How a small helical protein can hold a mixed surface on a WD40 repeat protein

How does a small protein hold on to a surface that is greasy in one place, charged in the next, and edged with loops whose backbone wants hydrogen bonds? That is the problem posed by this target, a WD40 repeat domain-containing protein from bacteria. Everything said here about structure and binding is a model's prediction, not a laboratory result.

Target sequence: MMQKTLTRIHDFKLPTAILGACLLGDQNEMVAACMDGIYRVELATKAHRRVAEHESYVSSAVYLPESRVFVTGGYDGKLKWFSAQDNALIREQKVHSFWSWDLAASADGRWLASVTGQYLAGDYKYAPAKETEPSVKILDASDGRVVYSLPHTPSVQSVVFSHDSQWVAAGNLMGQVRVWEVASGVEVGGFETKDFTSWGIIKSHCYLGGIFAMEFTPGNQELIVCGMGDMRDPMAGNGKQLWQRWNWKESKLVSQTLDKQSGEGLMEALCMHPAHESFVMGGRLRGGDWNGALFDLASGERIGTIKSGYRITEFLFNERGELIVVGGQGQPGKNDQGKFSDFGRVEVYEIKS

The binder is a minibinder, a short chain folded into helices. Starting design: DVYELVMELIKKHLPFDLPPSVLQELQVYAHILKNGMNEEGYKDLGKLLKKILKKFPGIPDKVKKKIKKVLKNDPKIKKVLK

Predicted starting complex, target first:
């Protein structure tokens, strides 16, 4: 196992926390989905400006390189398409009656997938209520037409396409993953795991959890998932630093975080390294030595770590293999001048042997 | 009212660093409030709001004040917290 050194080369702040992000074609400019709007960020210079907004938190951003369009999703249930050249709004579409929790674009640029759902309890003793709208929507990326509306038990919190654009997977609060063939909208696989769920703070009334991030392995036969994990104190949200790798056609657990390398923290981000030999997982720090880590794909061993002072919400890799880490701190109190300090965070790391 | 507070907490005033477990439980109460909630529900919601105040002292003062106001003055919560 070759250990890696992660060396921070940039560190700067944005006005509000970042919930999602994407890189543009030059691999230097990033679109950041923030609590108060949409930001353009130049990573090399740290220059940034707010260019647009949603009516609530912006939760996700994806890039369509052939059309040079970026698409954002938000807690207003809307998707918005923008020209990457001049930030002109191309299309605005209310896709959900509730929030867009997550948004993905297929690698071939043809498809978007957006997921939604308020957690619905039908009874005081945990019994999910009926879905009020389809939780998973597949859209034609070029014109915004909803091509498939797919059922899933809400709250559906993560969505990802396979690397060949053939499959789309969605993970929910209850540790359930469903997989559909994109071309047909037909469900073709999935699995369920209780390792990302727990009873709620008021133990008789809700079932908490979630798969917060997913990635297909490079061969697309397996999914790596992370999320809430086992919780000692659901009010504190301490969680477990856990990923699981599943064969989604056979619904079989293949591997997971090694016991001695697991600690506490809700895990909210996964990203495959572009060399397809490693992946990163990260999220919240709850008293351990790391809240971001690089794992060898073949062995599952942890081969490098980050301990950030903030909640990590997304990882990106550029084509050079530099790691971009985004998220934020809790909103600070007012300073001596009556103003809130910036609490969104951006870091860039080099990864070296 | 208490529904308006819960919806504000969910939509706009929830601190970024609040755990998703707390957000998920607030969403449960928003749904139950919308569709009819009994006295046991109001008692449990009252307990949750008190725990949020205690565990998250970094919540903006404006939000703390709204939570405290609901706990003190909402007739349905007040009735069950005797």
């Amino acid at each position: 196992m070759m250990q890696k050194t992660l060396t921070r080369i940039h560190d700067f702040k944005l006005p509000t926390a970042i919930l999602g992000a994407c890189l543009l074609g030059d691999q230097n400019e990033m679109v950041a989905a923030c609590m108060d709007g949409i930001y353009r960020v130049e990573l090399a210079t740290k220059a940034h400006r707010r260019v647009a907004e949603h009516e609530s938190y912006v939760s996700s951003a994806v890039y369509l390189p052939e059309s040079r369009v970026f698409v954002t999703g938000g807690y207003d249930g809307k998707l918005k398409w923008f020209s990457a050249q001049d930030n002109a709004l191309i299309r605005e579409q209310k896709v959900h009656s509730f929030w867009s929790w997550d948004l993905a674009a297929s690698a071939d640029g043809r498809w978007l997938a957006s997921v939604t759902g308020q957690y619905l309890a039908g009874d005081y003793k945990y019994a999910p209520a009926k879905e009020t709208e389809p939780s998973v929507k597949i859209l034609d990326a070029s014109d915004g037409r909803v091509v498939y509306s797919l059922p899933h038990t809400p709250s559906v919190q993560s969505v990802v396409f396979s690397h060949d654009s053939q499959w789309v997977a969605a993970g929910n609060l209850m540790g359930q993953v469903r997989v559909w063939e994109v071309a047909s909208g037909v469900e073709v696989g999935g699995f369920e795991t209780k390792d990302f769920t727990s009873w709620g703070i008021i133990k008789s009334h809700c079932y908490l959890g979630g798969i917060f991030a997913m990635e297909f392995t490079p061969g697309n036969q397996e999914l790596i998932v992370c999320g809430m994990g086992d919780m000692r104190d659901p009010m504190a949200g301490n969680g477990k630093q856990l990923w699981q790798r599943w064969n989604w056609k056979e619904s079989k657990l293949v591997s997971q975080t090694l016991d001695k390398q697991s600690g506490e923290g809700l895990m909210e981000a996964l990203c495959m390294h572009p060399a397809h030999e490693s992946f990163v997982m990260g999220g919240r720090l709850r008293g351990g030595d790391w809240n971001g880590a690089l794992f060898d794909l073949a062995s599952g061993e942890r081969i490098g770590t980050i301990k950030s002072g903030y909640r990590i919400t997304e990882f990106l890799f550029n084509e050079r293999g530099e790691l971009i880490v985004v998220g934020g701190q809790g909103q600070p109190g007012k300073n001596d001048q009556g103003k809130f300090s910036d609490f969104g965070r951006v870091e860039v790391y080099e990864i070296k042997s | 009212d208490v529904y308006e507070l819960v919806m504000e907490l969910i939509k706009k005033h929830l601190p970024f660093d609040l755990p998703p477990s707390v957000l998920q439980e607030l969403q449960v109460y928003a749904h139950i409030l919308k569709n009819g909630m009994n006295e046991e529900g109001y008692k449990d919601l009252g307990k949750l709001l008190k725990k949020i105040l205690k565990k998250f002292p970094g919540i903006p003062d404006k939000v703390k004040k709204k939570i405290k106001k609901v706990l003190k003055n909402d007739p349905k919560i007040k009735k069950v917290l005797k």

Look first at what the site offers. The target's W99, W101, F212, M228 and L266 give aromatic and oily surface. Its R284 and R311 bring positive charge, D233 brings negative charge, and the loop around G200, I201 and I202 exposes backbone. The starting binder answers with L23 against W99 and W101, P20 against F212, M228 and L266, and E25 hydrogen-bonded to the backbone of I201 and I202. Which of its side chains could be exchanged?

Take the end of helix 1 and the loop after it. The binder's F16 lies against the target's A17, L19, M35, R311, T313 and G328, and its P19 touches A236 and G237. What do F16Q and P19Q do together? The pair is predicted to bind worse, so the running best stays the starting design. Q16 no longer reaches L19 or M35, while Q19 keeps its neighbors and adds R284. A likely reason is that a polar amide is a poor stand-in for an aromatic ring beside oily side chains.

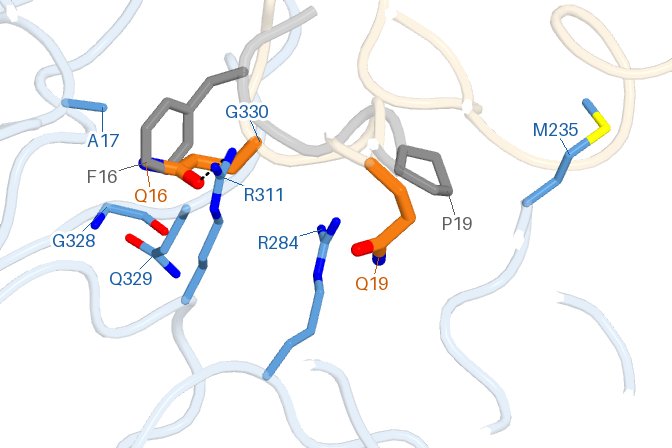
Close-up of F16Q and P19Q, with the old side chains gray, the new ones orange and the target's residues, among them A17, R284, R311 and G330, blue. Each close-up shows one of several predicted models, with close polar atoms joined by dashes; the description keeps to bonds found in a majority of the models.

Next, the binder's D17 rests on G330 and its backbone hydrogen-bonds to R284, while Y29 only grazes I202. How does the design fare with D17R and Y29E? It ranks worse, and the running best is unchanged. The model settles on no reliable placement for either new side chain. One plausible reason is charge: R17 would bring a second positive group close to the target's R284.

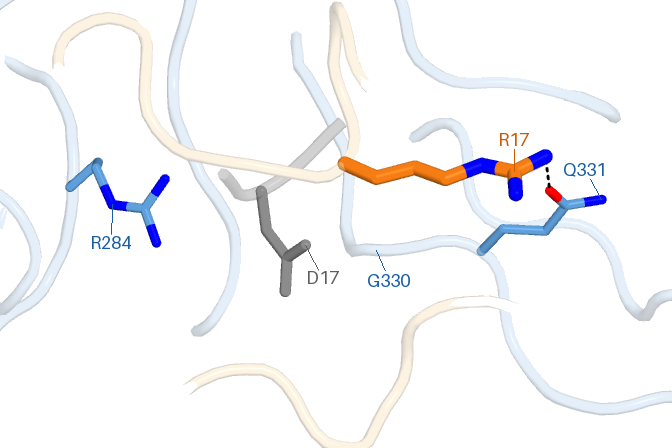
Close-up of D17R, with the target's R284, G330 and Q331.

What about two quieter changes, I10L and K51A? The binder's I10 just brushes W99, and K51 sits against M235. This trial scores below the running best, which therefore stands. Yet L10 still brushes W99 and A51 still meets M235. H31 even gains a hydrogen bond to the backbone of A121, while P19 loses A236. The contacts do not really explain the drop.

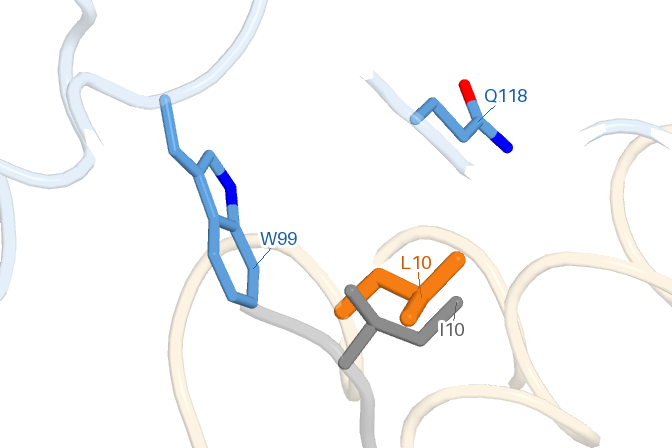
Close-up of I10L, with the target's W99 and Q118.

Now consider L18D with P20Q. The backbone of the binder's L18 hydrogen-bonds to R284, and P20 is set among F212, M228 and L266. What follows when both change? Predicted binding is far weaker, and the running best is kept. Neither new residue finds a dependable position. Placing polar groups next to such an oily patch probably costs a good deal, though the pair cannot tell us which mutation costs more.

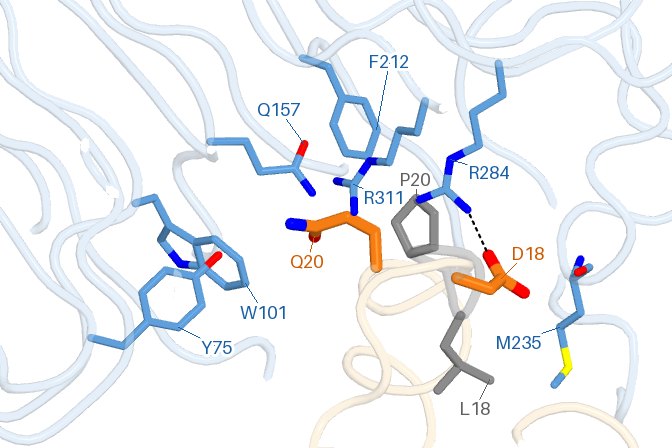
Close-up of P20Q and L18D, with the target's W101, F212, M235, R284 and R311.

If polar residues are one test of position 19, what of an oily one? Here P19L, at the spot facing A236 and G237, comes with H31F, where the histidine touches L120. The pair is predicted to bind worse, and the running best does not move. L19 in fact touches more of the target, adding M235 and R284, and F31 shifts from L120 to A121. More contact does not mean a better prediction, and nothing in the contacts says why.

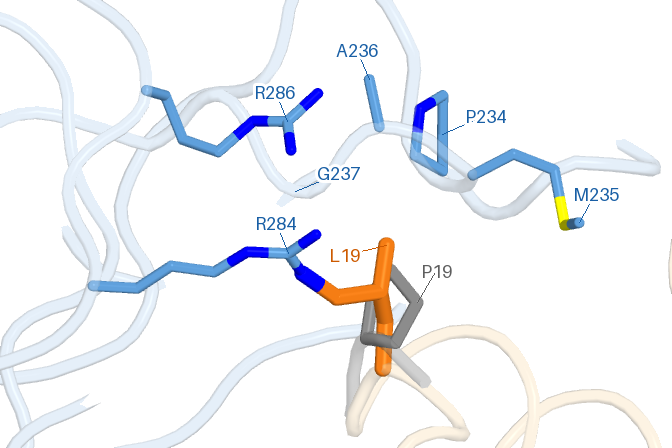
Close-up of P19L, with the target's M235, A236, G237 and R284.

Return to position 29, where the binder's tyrosine only grazes I202. What does Y29F do, joined by K50Q at a lysine with no steady partner on the target? This trial ranks better, and both mutations are carried forward into a new running best. F29 now lies against H205, whereas Q50 remains without a steady partner. An aromatic ring without the hydroxyl may suit this spot better, but K50Q came along and could have contributed.

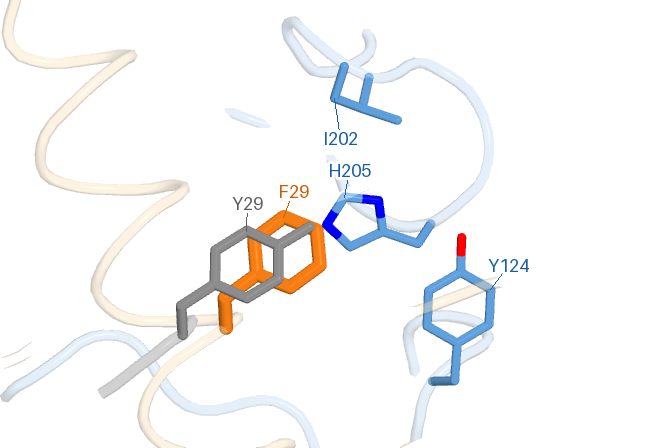
Close-up of Y29F, with the target's Y124, I202 and H205.

In this new running best, F16 still covers A17, L19, M35, R311 and G328, and E40 on helix 3 touches Y124. What happens with F16K and E40D? The combination is predicted to be severely damaging, so the running best holds. Neither replacement is placed with any confidence. Lysine exchanges an oily ring for a positive charge near R311, which is a likely part of the trouble, though E40D may share in it.

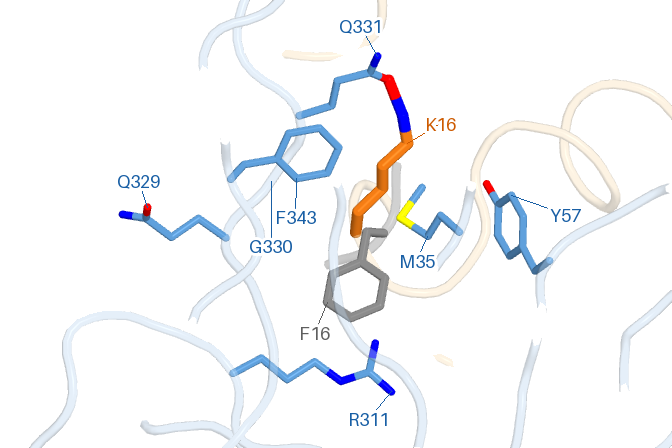
Close-up of F16K, with the target's M35, Y57, R311 and G330.

Can one positive residue replace another? The binder's K55 forms a salt bridge with D233 and lies along M235. K55R is tried with A30N, at an alanine that merely skims Q118. The design ranks worse, and the running best remains. But R55 keeps both the salt bridge and M235, and N30 skims Q118 just as before. The contacts leave this result unexplained.

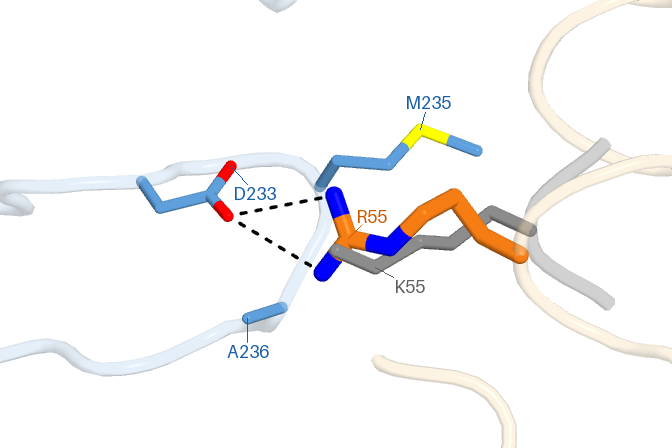
Close-up of K55R, with the target's D233, M235 and A236.

How much does the length of an acid matter? The binder's E25 hydrogen-bonds to the backbone of I201 and I202 and to H205, and it also rests on C206. E25D keeps the charge but shortens the side chain. With it comes F56L, at a phenylalanine that meets M235. Predicted binding is far weaker, and the running best survives. Neither new residue has a trustworthy position. The shorter acid may fail to reach the loop, though F56L could also be to blame.

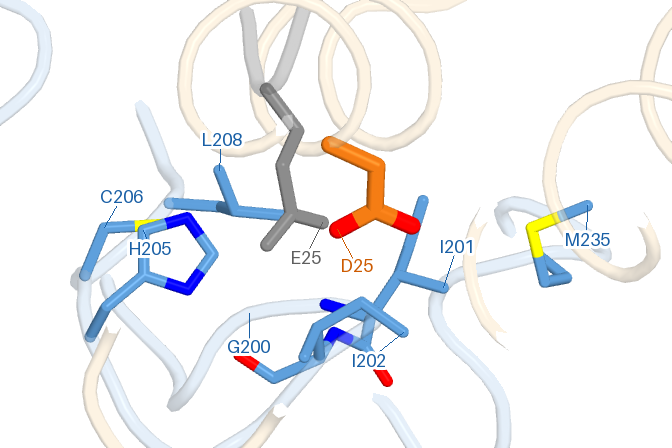
Close-up of E25D, laid onto the earlier design's pose, with the target's I201, I202, H205 and C206.

What if the hydroxyl returns to position 29? F29Y is made where the phenylalanine lies against H205, along with E40T, where the glutamate touches Y124. This trial scores below the running best, which is retained. Y29 holds on to H205 and even hydrogen-bonds to it, while T40 has no steady partner. So an extra hydrogen bond does not guarantee a gain, and the lost contact at position 40 may account for part of the drop.

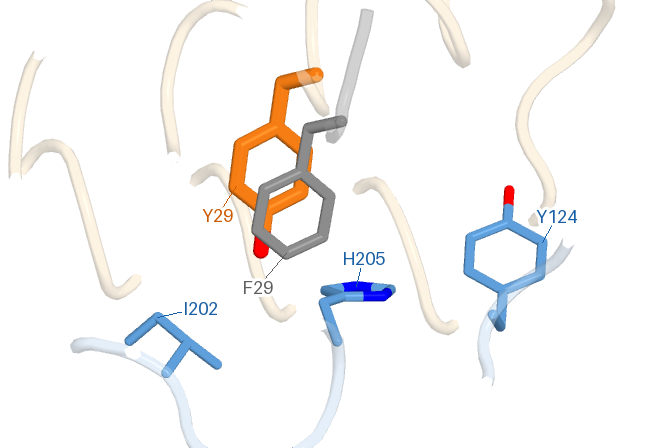
Close-up of F29Y, with the target's Y124, I202 and H205.

Position 16 comes up again, with a different partner. F16Q, at the ring that covers L19 and M35, is joined by P19E, at the proline beside A236 and G237. Where does that leave the design? It ranks far worse, and the running best stays in place. The model cannot settle either side chain. Losing the oily ring is again a reasonable suspect, but an acid at position 19 is new here too.

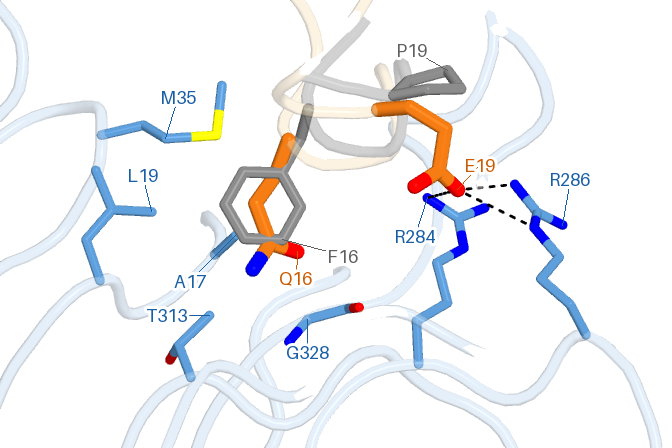
Close-up of F16Q and P19E, with the target's L19, M35, R284 and G328.

Consider the middle of helix 2. The binder's Q24 touches L173, and its side chain hydrogen-bonds to the backbone of G209. What does Q24R do there, with E40F at the glutamate beside Y124? The pair is predicted to bind far worse, so nothing is carried forward. Neither residue earns a confident placement. Arginine is longer and charged where a neutral amide had fitted, which may be the cause, but E40F changes a second contact.

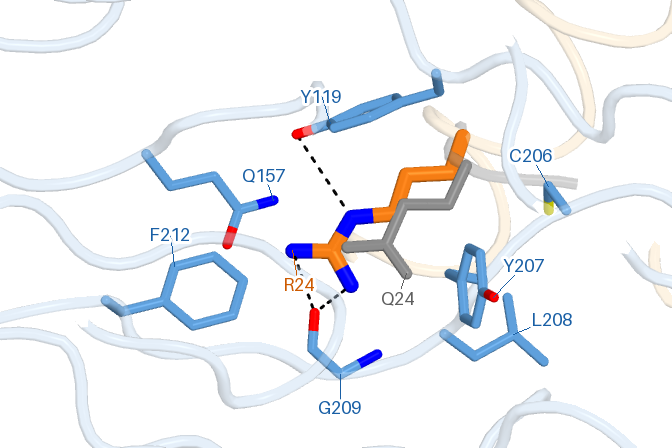
Close-up of Q24R, with the target's Y119, L208, G209 and F212.

Two contacts with bulky target side chains come next. V28 lies against Y119, and F56 against M235. How do V28N and F56Y fare? They are predicted to be damaging, and the running best stands. N28 still touches Y119, but Y56 has no steady partner, and F29 loses H205. L14 gains W99 and a backbone hydrogen bond to Y57, which evidently does not make up for it. Added polarity at these greasy contacts is a likely handicap.

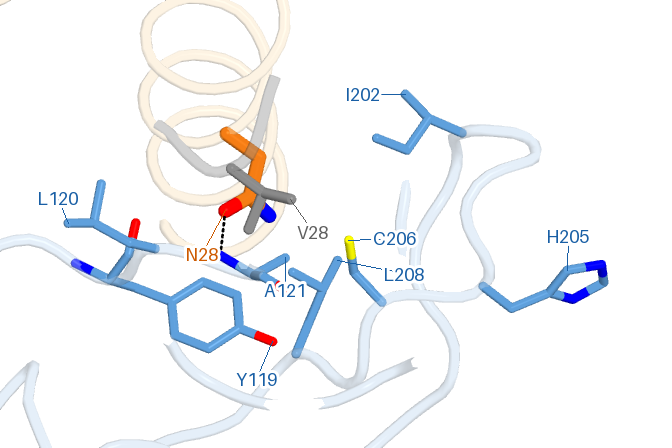
Close-up of V28N, with the target's Y119, A121, H205 and C206.

What does charge do on helix 3? E40Q removes a negative charge beside Y124, and K51E reverses the positive one at a lysine that touches I202 and M235. This trial ranks worse, leaving the running best as it was. Q40 has no steady partner, and E51 keeps M235 but gives up I202. Those lost contacts may be why, though the two mutations cannot be separated.

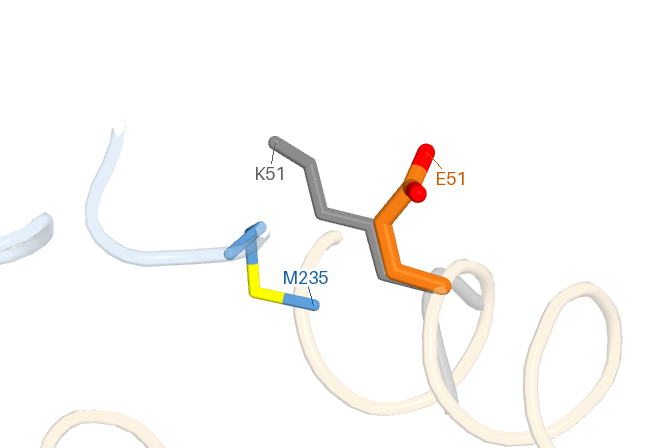
Close-up of K51E, with the old binder laid onto the new pose and the target's M235 shown.

Near the end of helix 1, the binder's P15 has no steady partner, and on helix 3 K47 only skims I202. What becomes of the design with P15E and K47E? It is predicted to bind far better, and both mutations join the running best. E15 now lies against M35 and Q331, and its backbone hydrogen-bonds to Y57. E47 still only skims I202. Some contacts are lost, including the backbone bond from L18 to R284. Since proline is limited in backbone hydrogen bonding, replacing it probably helps, though K47E is not ruled out.

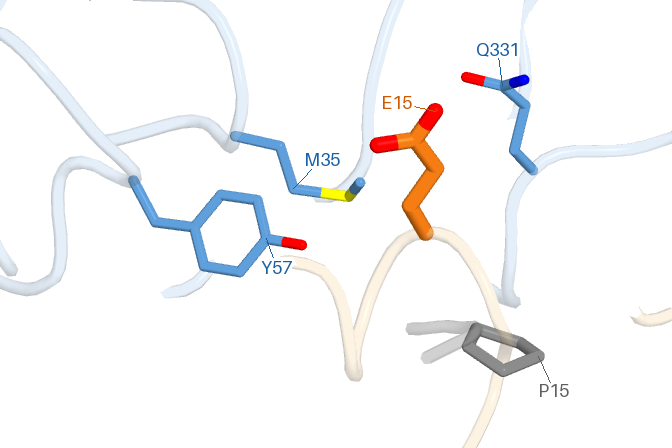
Close-up of P15E, with the target's M35, Y57 and Q331.

With E15 in place, its neighbor L14 lies against L19, M35 and Y57, and its backbone bonds to Y57. L48, on helix 3, touches I201. What do L14R and L48F do? Predicted binding is about level, so the running best is not replaced. R14 keeps its oily neighbors but comes close to R311, a like charge, and its backbone bond to Y57 is gone. F48 adds I202 and M235. Gains and losses may simply offset each other.

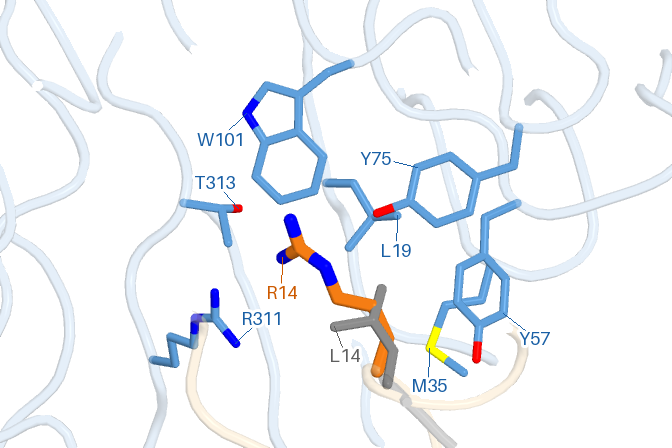
Close-up of L14R, with the target's L19, M35, Y57 and R311.

Does L48F, again at the leucine touching I201, look different beside I32K, where the isoleucine only brushes H205? The pair is predicted to be tolerated, ranking level with the running best, which is kept. K32 now hydrogen-bonds to H205, and F48 adds I202. Neither new contact brings a visible advantage, and the contacts do not say why.

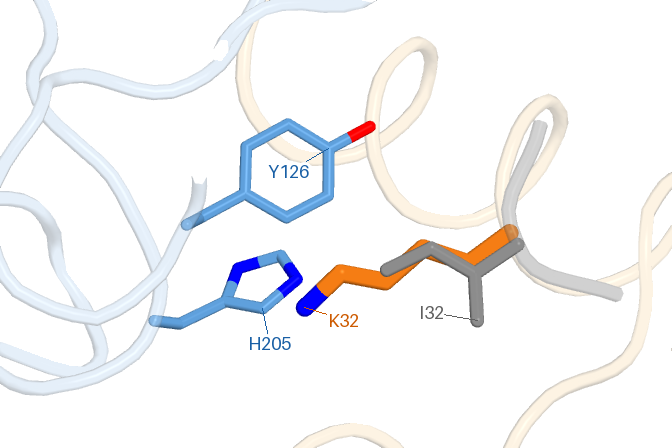
Close-up of I32K, with the target's Y126 and H205.

So which design is the overall best? It is the running best carrying Y29F, K50Q, P15E and K47E, predicted to bind far better than the start. Final design: DVYELVMELIKKHLEFDLPPSVLQELQVFAHILKNGMNEEGYKDLGELLQKILKKFPGIPDKVKKKIKKVLKNDPKIKKVLK

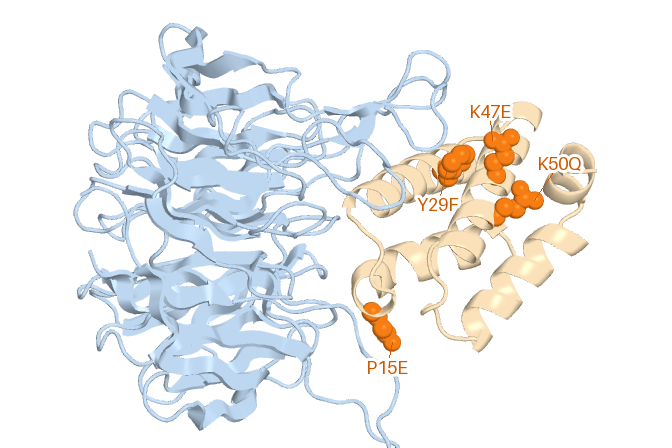
The whole final complex, with the target in pale blue, the binder in pale orange and the side chains that differ from the start as orange spheres.

What, then, does this target want from a binder? The predictions favor an oily core: F16 toward L19 and M35, P20 against F212 and L266, and L23 on W99 and W101. At position 16, glutamine and lysine each fared badly, always in company with another mutation. L23 was never varied, so its case rests on contacts alone.

Around that core, the predictions favor polar side chains of the right length facing exposed backbone: Q24 toward G209 and E25 toward I201. Phenylalanine at position 29 ranked above tyrosine in both comparisons, though each had a second mutation. E15 is the most promising addition, with K47E sharing the credit. On helix 3, K55 pairs with D233 and E40 with K125, and every design that changed either residue ranked worse, again always in pairs.

What is best avoided? Polar groups beside F212 and L266, and probably extra positive charge near R284. R311 is less clear, since L14R was tolerated. P19 is worth keeping, as glutamine, leucine and glutamate all came in losing pairs. Positions 14, 32 and 48 look more forgiving. Above all, a new contact is not by itself a better design: judge what it replaces.